A tryptophan, the only one in the chain, sits in a loop at the site considered here on a PaaI family thioesterase from an uncultured Christiangramia species. The site also takes in a largely hydrophobic helical face, a strand and several other loops. All structures and effects on binding below come from computation, and none has been measured.

The target: MYNFGFSVQPVRVLLPYREELVRDIRRSRWHGGVIDLIMDSVGGMVGIANFNSKEYKSATIDLRIHYLQGVKAFDLIVEGNLVHLGNRLMVTSMQAFQEGQLVAEGKVVYNIIKSKS

The starting design, a 92-residue minibinder: DSEFEEMLDLFLEIFQAAREKGDKDALKKLQSIVSKAAKRDDGKFTEKEAKEFSAILKNLGLPNAYDKVKKMSKEALALLDLLLSAIVIASQ

Predicted complex (target, then binder):
């Protein structure tokens, strides 16, 4: 199932390198906090892709990321998958790649909040 | 920080609205405008950009969303630019 011409099993996005998002200029690496927000964003997109309506809203309640390598100063690919969808909780997993190498992996837990019935 | 959480919420609202309407051009236009603003030293939209951005958001059913975007710090806007870029690329 595709939406906007990209995969939703998994959700896969390319994050183009942005110089302004690099904190340690001497090592030319993405700021870790930016990676956390990207992972959280991809997890939200997984939620949207797997719900049928605008009623879905989520609040992040837990984010855990393991950095396997430094996330270098070039494009990043992130894949997000639905791990669990319950009545009140959604769990997603994300893997981040650069040049075909896994550089980070994470899980994000969301509290599911319906905006209206 | 609550600013970045609000930015993430807005990004997901924009993604969902554009997805439901099948409006890839809206995403591309929004991303282009945000990118220009994020690259300016002051992180501000021009008057023309503000009008165009607001009109696109209104057409997506998000008429109050511009008030949130105009309050964003340069850093939040740069991240919004990145996330919109990722979706524009994925939609091609």
């Amino acid at each position: 199932m595709y939406n906007f011409g990209f995969s939703v099993q998994p959700v896969r996005v390319l994050l183009p390198y942005r110089e302004e998002l690099v904190r340690d200029i001497r090592r030319s690496r993405w700021h870790g906090g930016v990676i956390d927000l990207i992972m959280d964003s991809v997890g939200g997109m997984v939620g949207i892709a797997n719900f049928n309506s605008k009623e879905y809203k989520s609040a992040t309640i837990d984010l855990r990321i393991h950095y396997l390598q430094g996330v270098k100063a070039f494009d990043l690919i992130v894949e997000g998958n639905l791990v669990h969808l319950g009545n009140r909780l959604m769990v997603t997993s994300m893997q981040a790649f650069q040049e075909g190498q896994l550089v980070a992996e994470g899980k994000v837990v969301y509290n599911i909040i319906k905006s209206k019935s | 920080d609550s600013e970045f959480e609000e930015m993430l919420d807005l990004f997901l609202e924009i993604f969902q609205a554009a997805r439901e309407k099948g409006d890839k051009d809206a995403l591309k236009k929004l991303q282009s405008i945000v990118s220009k603003a994020a690259k300016r030293d002051d992180g501000k939209f021009t008057e023309k950009e503000a009008k165009e951005f607001s009109a696109i958001l209104k057409n997506l059913g998000l008429p109050n969303a511009y008030d949130k975007v105009k309050k964003m710090s340069k850093e939040a806007l740069a991240l919004l630019d990145l996330l919109l870029s990722a979706i524009v690329i994925a939609s091609q």

The binder's helix 1 lies along the target's helix, from L37 to I48. Its helix 5 reaches the target's strand at L14 and L15 and the loop residues P16, R18, L21 and W30. Each variant is made from the current lead, the best design so far, and compared with it. Edits always refer to binder residues.

## Variant 1: position 11

Problem: Is predicted binding impaired by F11→L?

Solution: Yes, severely. In the starting design, this helix 1 phenylalanine rests against the target's M45. With leucine, the binder cannot be placed reliably. Methionine sits well against aromatic rings, and a smaller, branched side chain probably cannot supply the same surface.

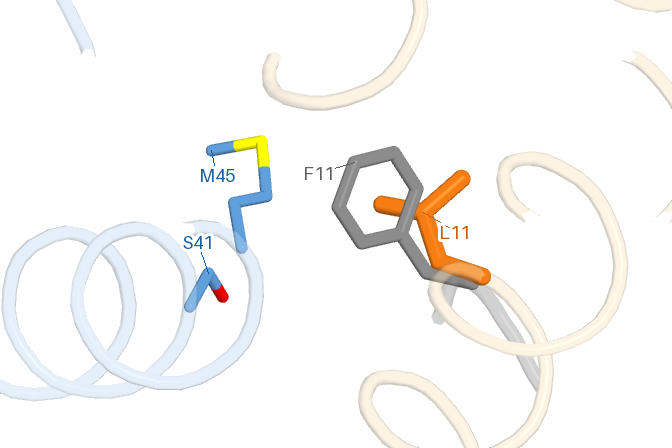
F11→L laid onto the earlier design's pose near the target's S41 and M45, with the old side chain gray, the new one orange and target residues blue. Dashes in these pictures mark polar contacts in a single prediction; the discussion ignores those that don't recur across predictions.

## Variant 2: three edits in helix 1

Problem: Tell me what L8→F, F15→L and A18→V do to predicted affinity.

Solution: They lower it sharply. Originally, the binder's L8 lies over target L37, D40 and S41, its F15 meets target F6, M45 and I48, and its A18 grazes target F4. The variant has no dependable bound arrangement. Losing the ring at 15 or crowding the other positions could each be responsible.

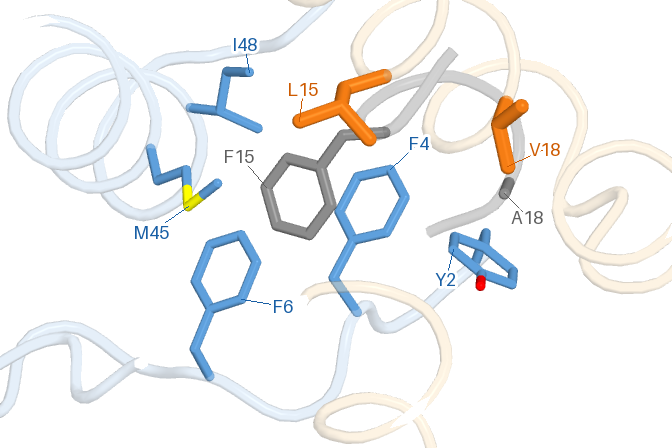
F15→L and A18→V, with the target's Y2, F4, F6, M45 and I48.

## Variant 3: positions 82 and 86

Problem: How do L82→T and A86→V change affinity for the target?

Solution: They are predicted to lower it greatly. The binder's L82 fills a hydrophobic hollow lined by target L15, P16, L21, W30 and I38, while its A86 touches target L15. After the edits, the placement is uncertain. Threonine may underfill the hollow and valine may crowd the strand, and both suit a helix less well.

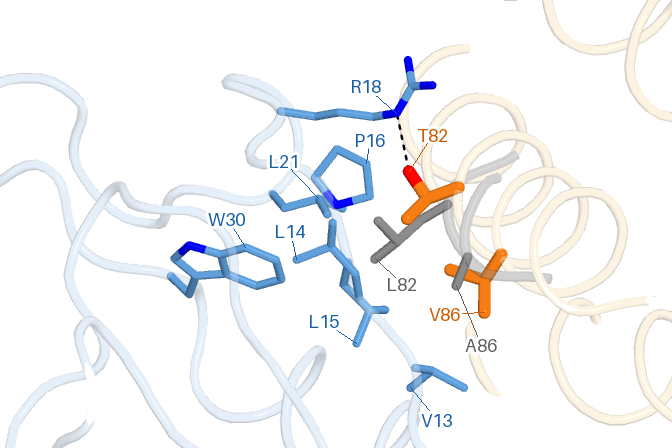
L82→T and A86→V, with target residues including L15, P16, L21 and W30.

## Variant 4: position 16

Problem: Does Q16→L impair modelled binding?

Solution: Yes, badly. This helix 1 glutamine lies against the target's I48 and K54 and hydrogen-bonds to the backbone of target S53. Leucine cannot make that bond, which may be why no trustworthy complex emerges.

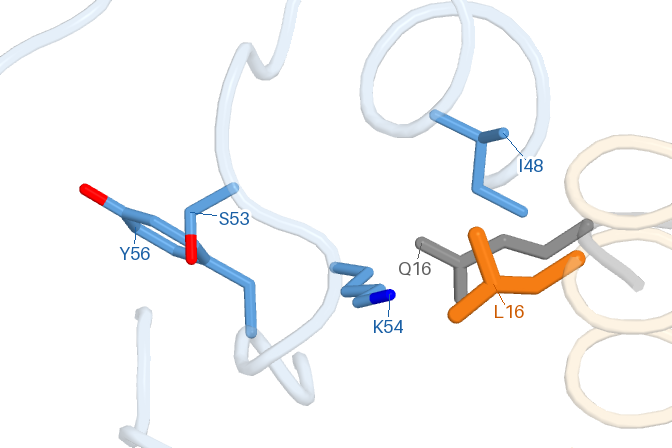
Q16→L, with the target's I48, S53, K54 and Y56.

## Variant 5: position 15

Problem: Tell me what F15→W does to computed affinity.

Solution: It lowers it steeply. Phenylalanine fits among the target's F6, M45 and I48, whereas tryptophan leaves the binder without a settled position. The double ring is probably too large or the wrong shape for this space.

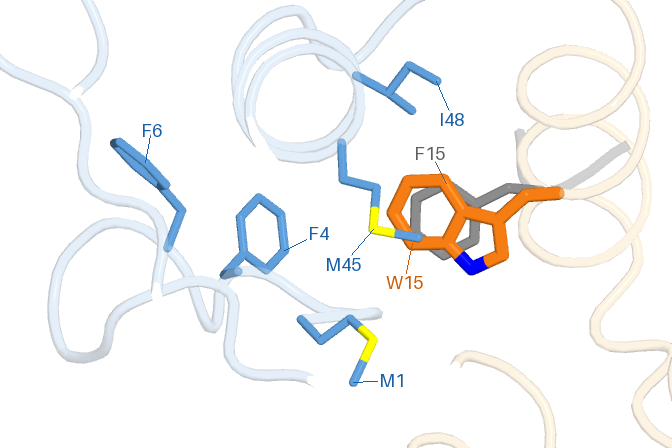
F15→W, with target residues including F4, F6, M45 and I48.

## Variant 6: positions 82 and 83

Problem: How do L82→M and L83→I change predicted affinity?

Solution: They reduce it greatly, and the binder docks differently. Of the target's hollow around W30, methionine keeps only L21, and it also touches target R18. Position 83 moves from target S41 to L21 and V34. Both edits conserve hydrophobicity, which suggests that shape matters at one position or both.

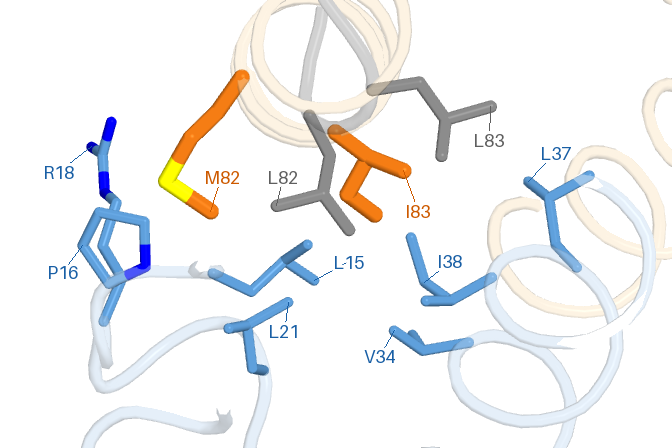
L82→M and L83→I, with target residues including R18, L21, V34 and I38.

## Variant 7: positions 89 and 90

Problem: Is predicted binding impaired by I89→Y and A90→W?

Solution: Yes, it is impaired. At the end of helix 5, tyrosine keeps isoleucine's contact with target L14 but loses P16. Alanine meets only target F6, while tryptophan also reaches S7, V11, V13, M45 and A49. However, the binder's Q16 loses its hydrogen bond to target S53, so the added bulk may be unseating helix 1.

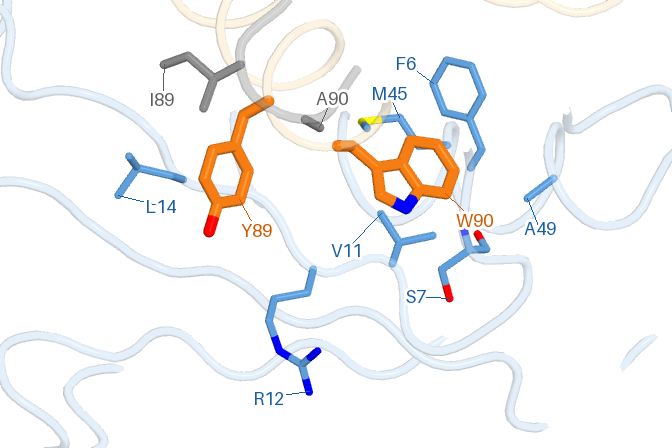
A90→W and I89→Y, with target residues including F6, V11, L14 and M45.

## Variant 8: positions 15, 81 and 89

Problem: Tell me what F15→K, D81→T and I89→W do to modelled affinity.

Solution: They lower it drastically, and no reliable docking is found. Lysine brings a charge to the spot among target F6, M45 and I48. Threonine cannot form the salt bridge that the binder's D81 makes with target R18, and tryptophan adds bulk where isoleucine meets target L14 and P16. Any of these could contribute.

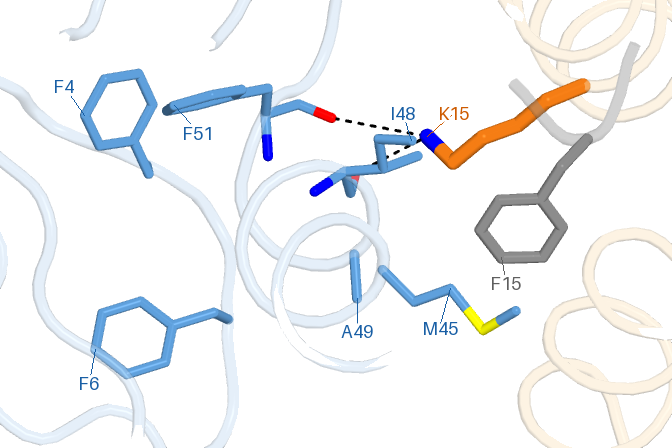
F15→K, with target residues including F6, M45, I48 and A49.

## Variant 9: positions 79 and 86

Problem: How do L79→V and A86→G change affinity for the target?

Solution: They are predicted to raise it. Valine keeps leucine's contact with target L37. Where alanine rests on target L15, glycine only skims V13, L14 and L15. Elsewhere, the binder's F11 gains target S41 and its L83 gains target I38. Smaller residues may let helix 5 settle closer, though neither edit is tested alone. This variant becomes the current lead.

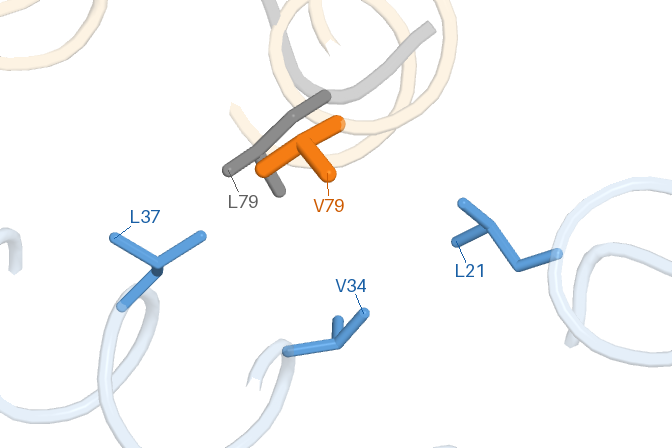
L79→V, with the target's L21, V34 and L37.

## Variant 10: positions 20 and 39

Problem: Do E20→D and K39→F impair computed binding?

Solution: Yes, they do. In the current lead, the binder's E20 hydrogen-bonds to target S53 and touches K54. Aspartate, probably too short, holds neither. In helix 2, phenylalanine leans on the target's E20, which lysine only brushes. The binder's I87 trades target M45 for a backbone hydrogen bond with L14, its I89 loses target P16, and its R19 shifts from target A49 to I48.

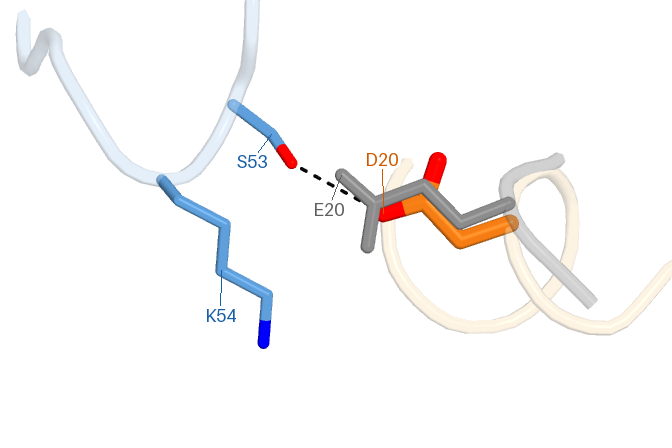
E20→D, with the target's S53 and K54.

## Variant 11: positions 8, 24 and 76

Problem: Tell me what L8→V, K24→L and A76→R do to predicted affinity.

Solution: They lower it. Valine at 8 keeps target D40 but no longer reaches L37, a plausible cost. Leucine at 24 touches target F4, as lysine does, and arginine at 76 adds just a glancing contact with target L37. The binder's own F4 gains target D36 and D40, evidently without compensating.

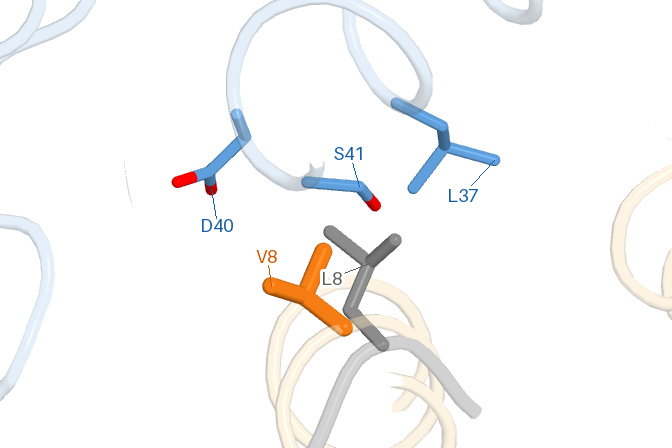
L8→V, with the target's L37, D40 and S41.

## Variant 12: positions 5, 15 and 63

Problem: How do E5→R, F15→Y and P63→L change modelled affinity?

Solution: They raise it. Glutamate at 5 has no lasting partner, but arginine forms a salt bridge with target D40. Tyrosine keeps phenylalanine's contacts with target F6, M45 and I48, and loop position 63 stays off the interface. The binder's R19 and S91 both gain target F6, with S91 leaving target F4. The salt bridge is an attractive explanation, but it is not isolated. All three edits pass into the current lead.

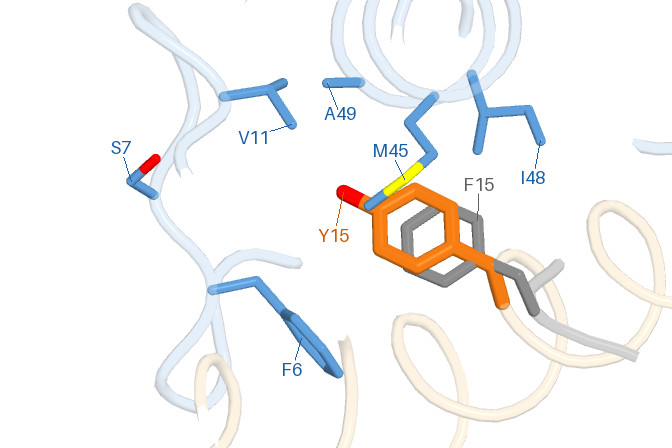
F15→Y, with target residues including F6, M45, I48 and A49.

## Variant 13: position 24

Problem: Is predicted binding impaired by K24→L alone?

Solution: Yes, it is weakened. This helix 2 lysine only grazes target F4, and leucine makes no lasting contact. The binder's Y15 and S91 both lose target F6, although its A90 gains target V13. The effect seems indirect, and it may also have contributed in variant 11.

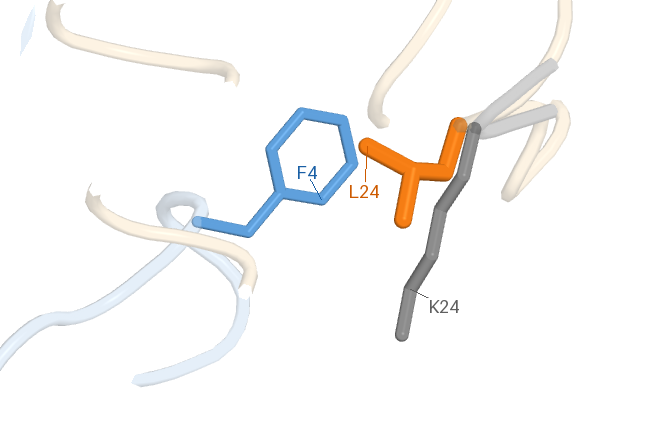
K24→L, with the target's F4.

## Variant 14: position 4

Problem: Tell me what F4→D does to computed affinity.

Solution: It lowers it. Aspartate, near the start of helix 1, still touches target L37 and adds a salt bridge with target R29, but the binder's Y15 loses target F6. An exposed charge pair probably does not repay the loss of a ring against leucine.

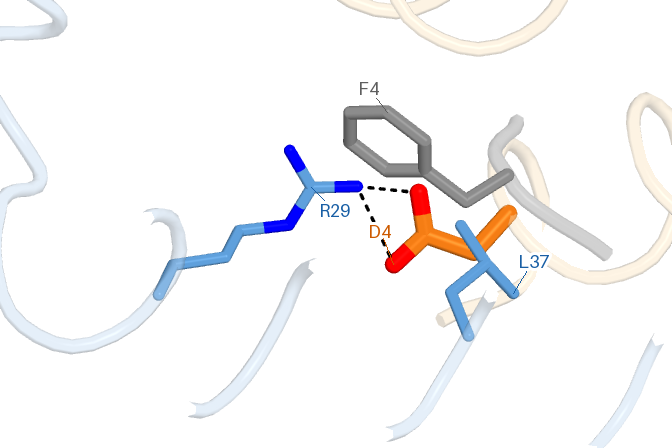
F4→D, with the target's R29 and L37.

## Variant 15: positions 4, 19 and 92

Problem: How do F4→K, R19→P and Q92→E change affinity for the target?

Solution: They are predicted to cut it sharply. Lysine at 4 still meets target L37, and position 92 has no steady partner either way. The binder's R19 hydrogen-bonds to the backbone of target Y2 and lies against F6 and A49. Proline loses all of this and may also distort helix 1, making it the likeliest cause. The binder's S91 also loses target F6.

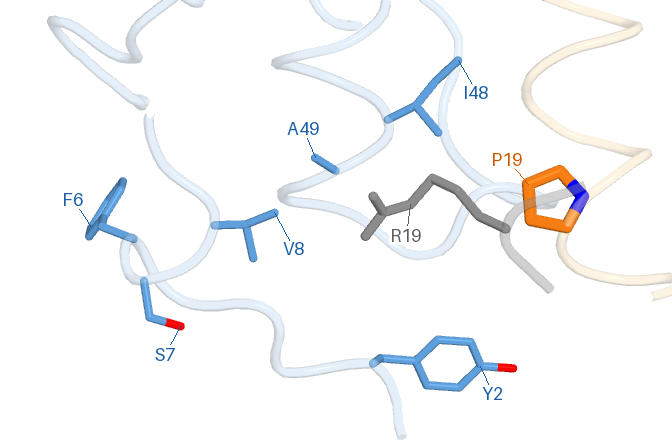
R19→P, with target residues including Y2, F6, I48 and A49.

## Variant 16: positions 12 and 82

Problem: Do L12→F and L82→K impair modelled binding?

Solution: Yes, heavily, and the binder's position becomes unclear. Its L12 sits close against target G44, M45 and I48, where a ring may not fit. Lysine at 82 would bring a charge into the target's hydrophobic hollow beside W30. Either could explain the result.

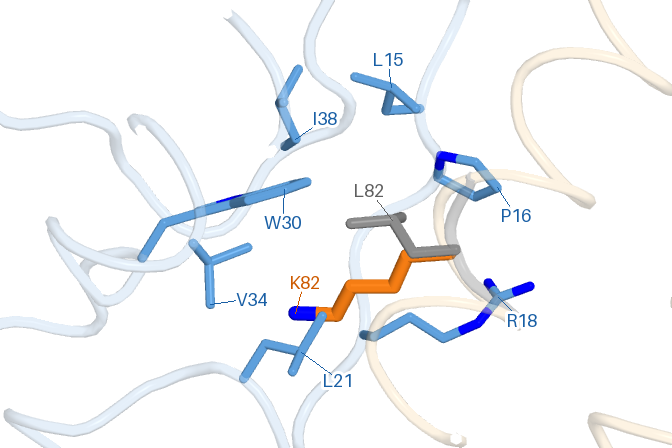
L82→K laid onto the earlier design's pose, with target residues including L15, L21, W30 and I38.

## Variant 17: positions 15 and 79

Problem: Tell me what Y15→L and V79→L do to predicted affinity.

Solution: They lower it a great deal. Leucine at 15 keeps target F6 and I48 but loses M45, while the restored leucine at 79 still touches target L37. The binder's L12 also loses target M45, and its F11 loses target S41. Despite new contacts at the edges, helix 1 seems less well seated, which fits a need for a ring at 15 without proving it.

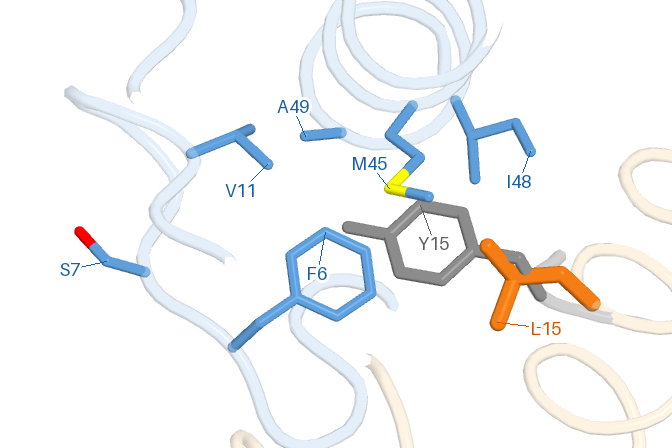
Y15→L, with target residues including F6, M45 and I48.

## Variant 18: position 8

Problem: How does L8→E change computed affinity?

Solution: It lowers it. Leucine covers the target's L37 and D40. Glutamate gives up L37 and puts a negative charge beside D40, so lost hydrophobic contact and repulsion probably act together.

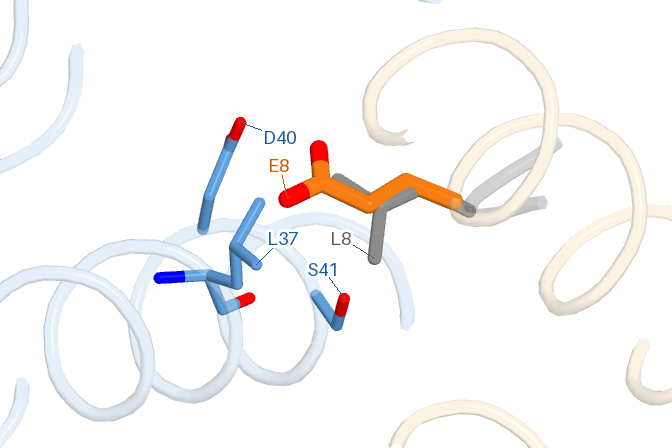
L8→E, with the target's L37, D40 and S41.

## Variant 19: position 75

Problem: Is predicted binding impaired by E75→M?

Solution: Not at all; it is enhanced. Glutamate at this helix 5 position makes no steady contact, and methionine only lightly touches target E20 and L21. Such faint contacts explain little, though removing a negative charge near the target's E20 may help. The edit is kept.

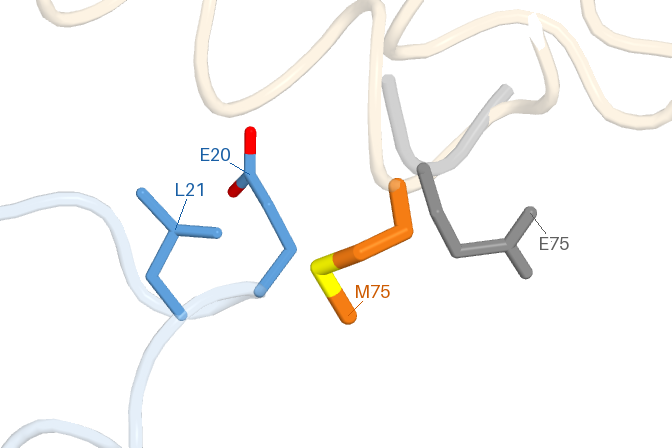
E75→M, with the target's E20 and L21.

## What this target wants

Variant 19 is the best design overall, carrying E5→R, F15→Y, P63→L, E75→M, L79→V and A86→G. Its interface is modelled with confidence, and it is predicted to bind far better than the starting design.

Its sequence: DSEFREMLDLFLEIYQAAREKGDKDALKKLQSIVSKAAKRDDGKFTEKEAKEFSAILKNLGLLNAYDKVKKMSKMALAVLDLLLSGIVIASQ

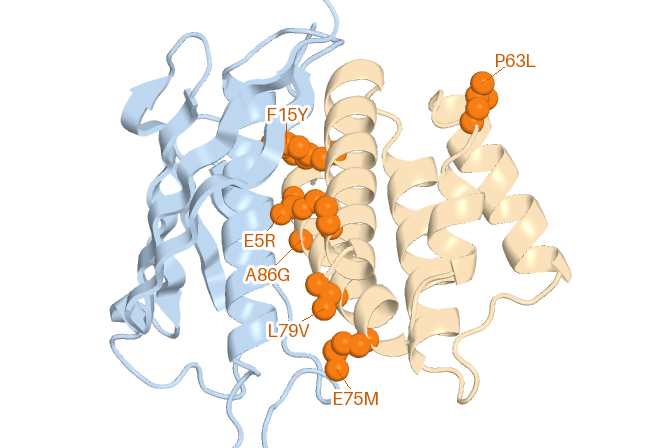
The whole final complex, with the target pale blue, the binder pale orange and the side chains that differ from the start as orange spheres.

On the binder's helix 1, the predictions favor a hydrophobic stripe along the target's helix: phenylalanine at 4 and leucine at 8 against target L37, then phenylalanine at 11, leucine at 12 and phenylalanine or tyrosine at 15 around target M45. Polar residues flank the stripe. Glutamine at 16 bonds to the backbone of target S53, arginine at 19 lies against target F6 and A49, and arginine at 5 pairs with target D40.

On helix 5, they favor leucine at 82 in the hollow beside the target's W30, although every replacement there comes with another edit. The best design also has leucine at 83 against target I38 and S41, aspartate at 81 and serine at 85 engaging target R18, and isoleucine at 89 against target L14 and P16. Valine at 79 and glycine at 86 are favored as a pair, and methionine is preferred to glutamate at 75.

Single edits argue against leucine at binder positions 11, 16 and 24, tryptophan at 15, and acidic residues at 4 and 8. Combined edits suggest also avoiding proline at 19, charges at 15 or 82, and large rings at 89 and 90. Overall, the predictions favor side chains sized to fit the target's hydrophobic surface over extra bulk, or a salt bridge gained at that surface's expense.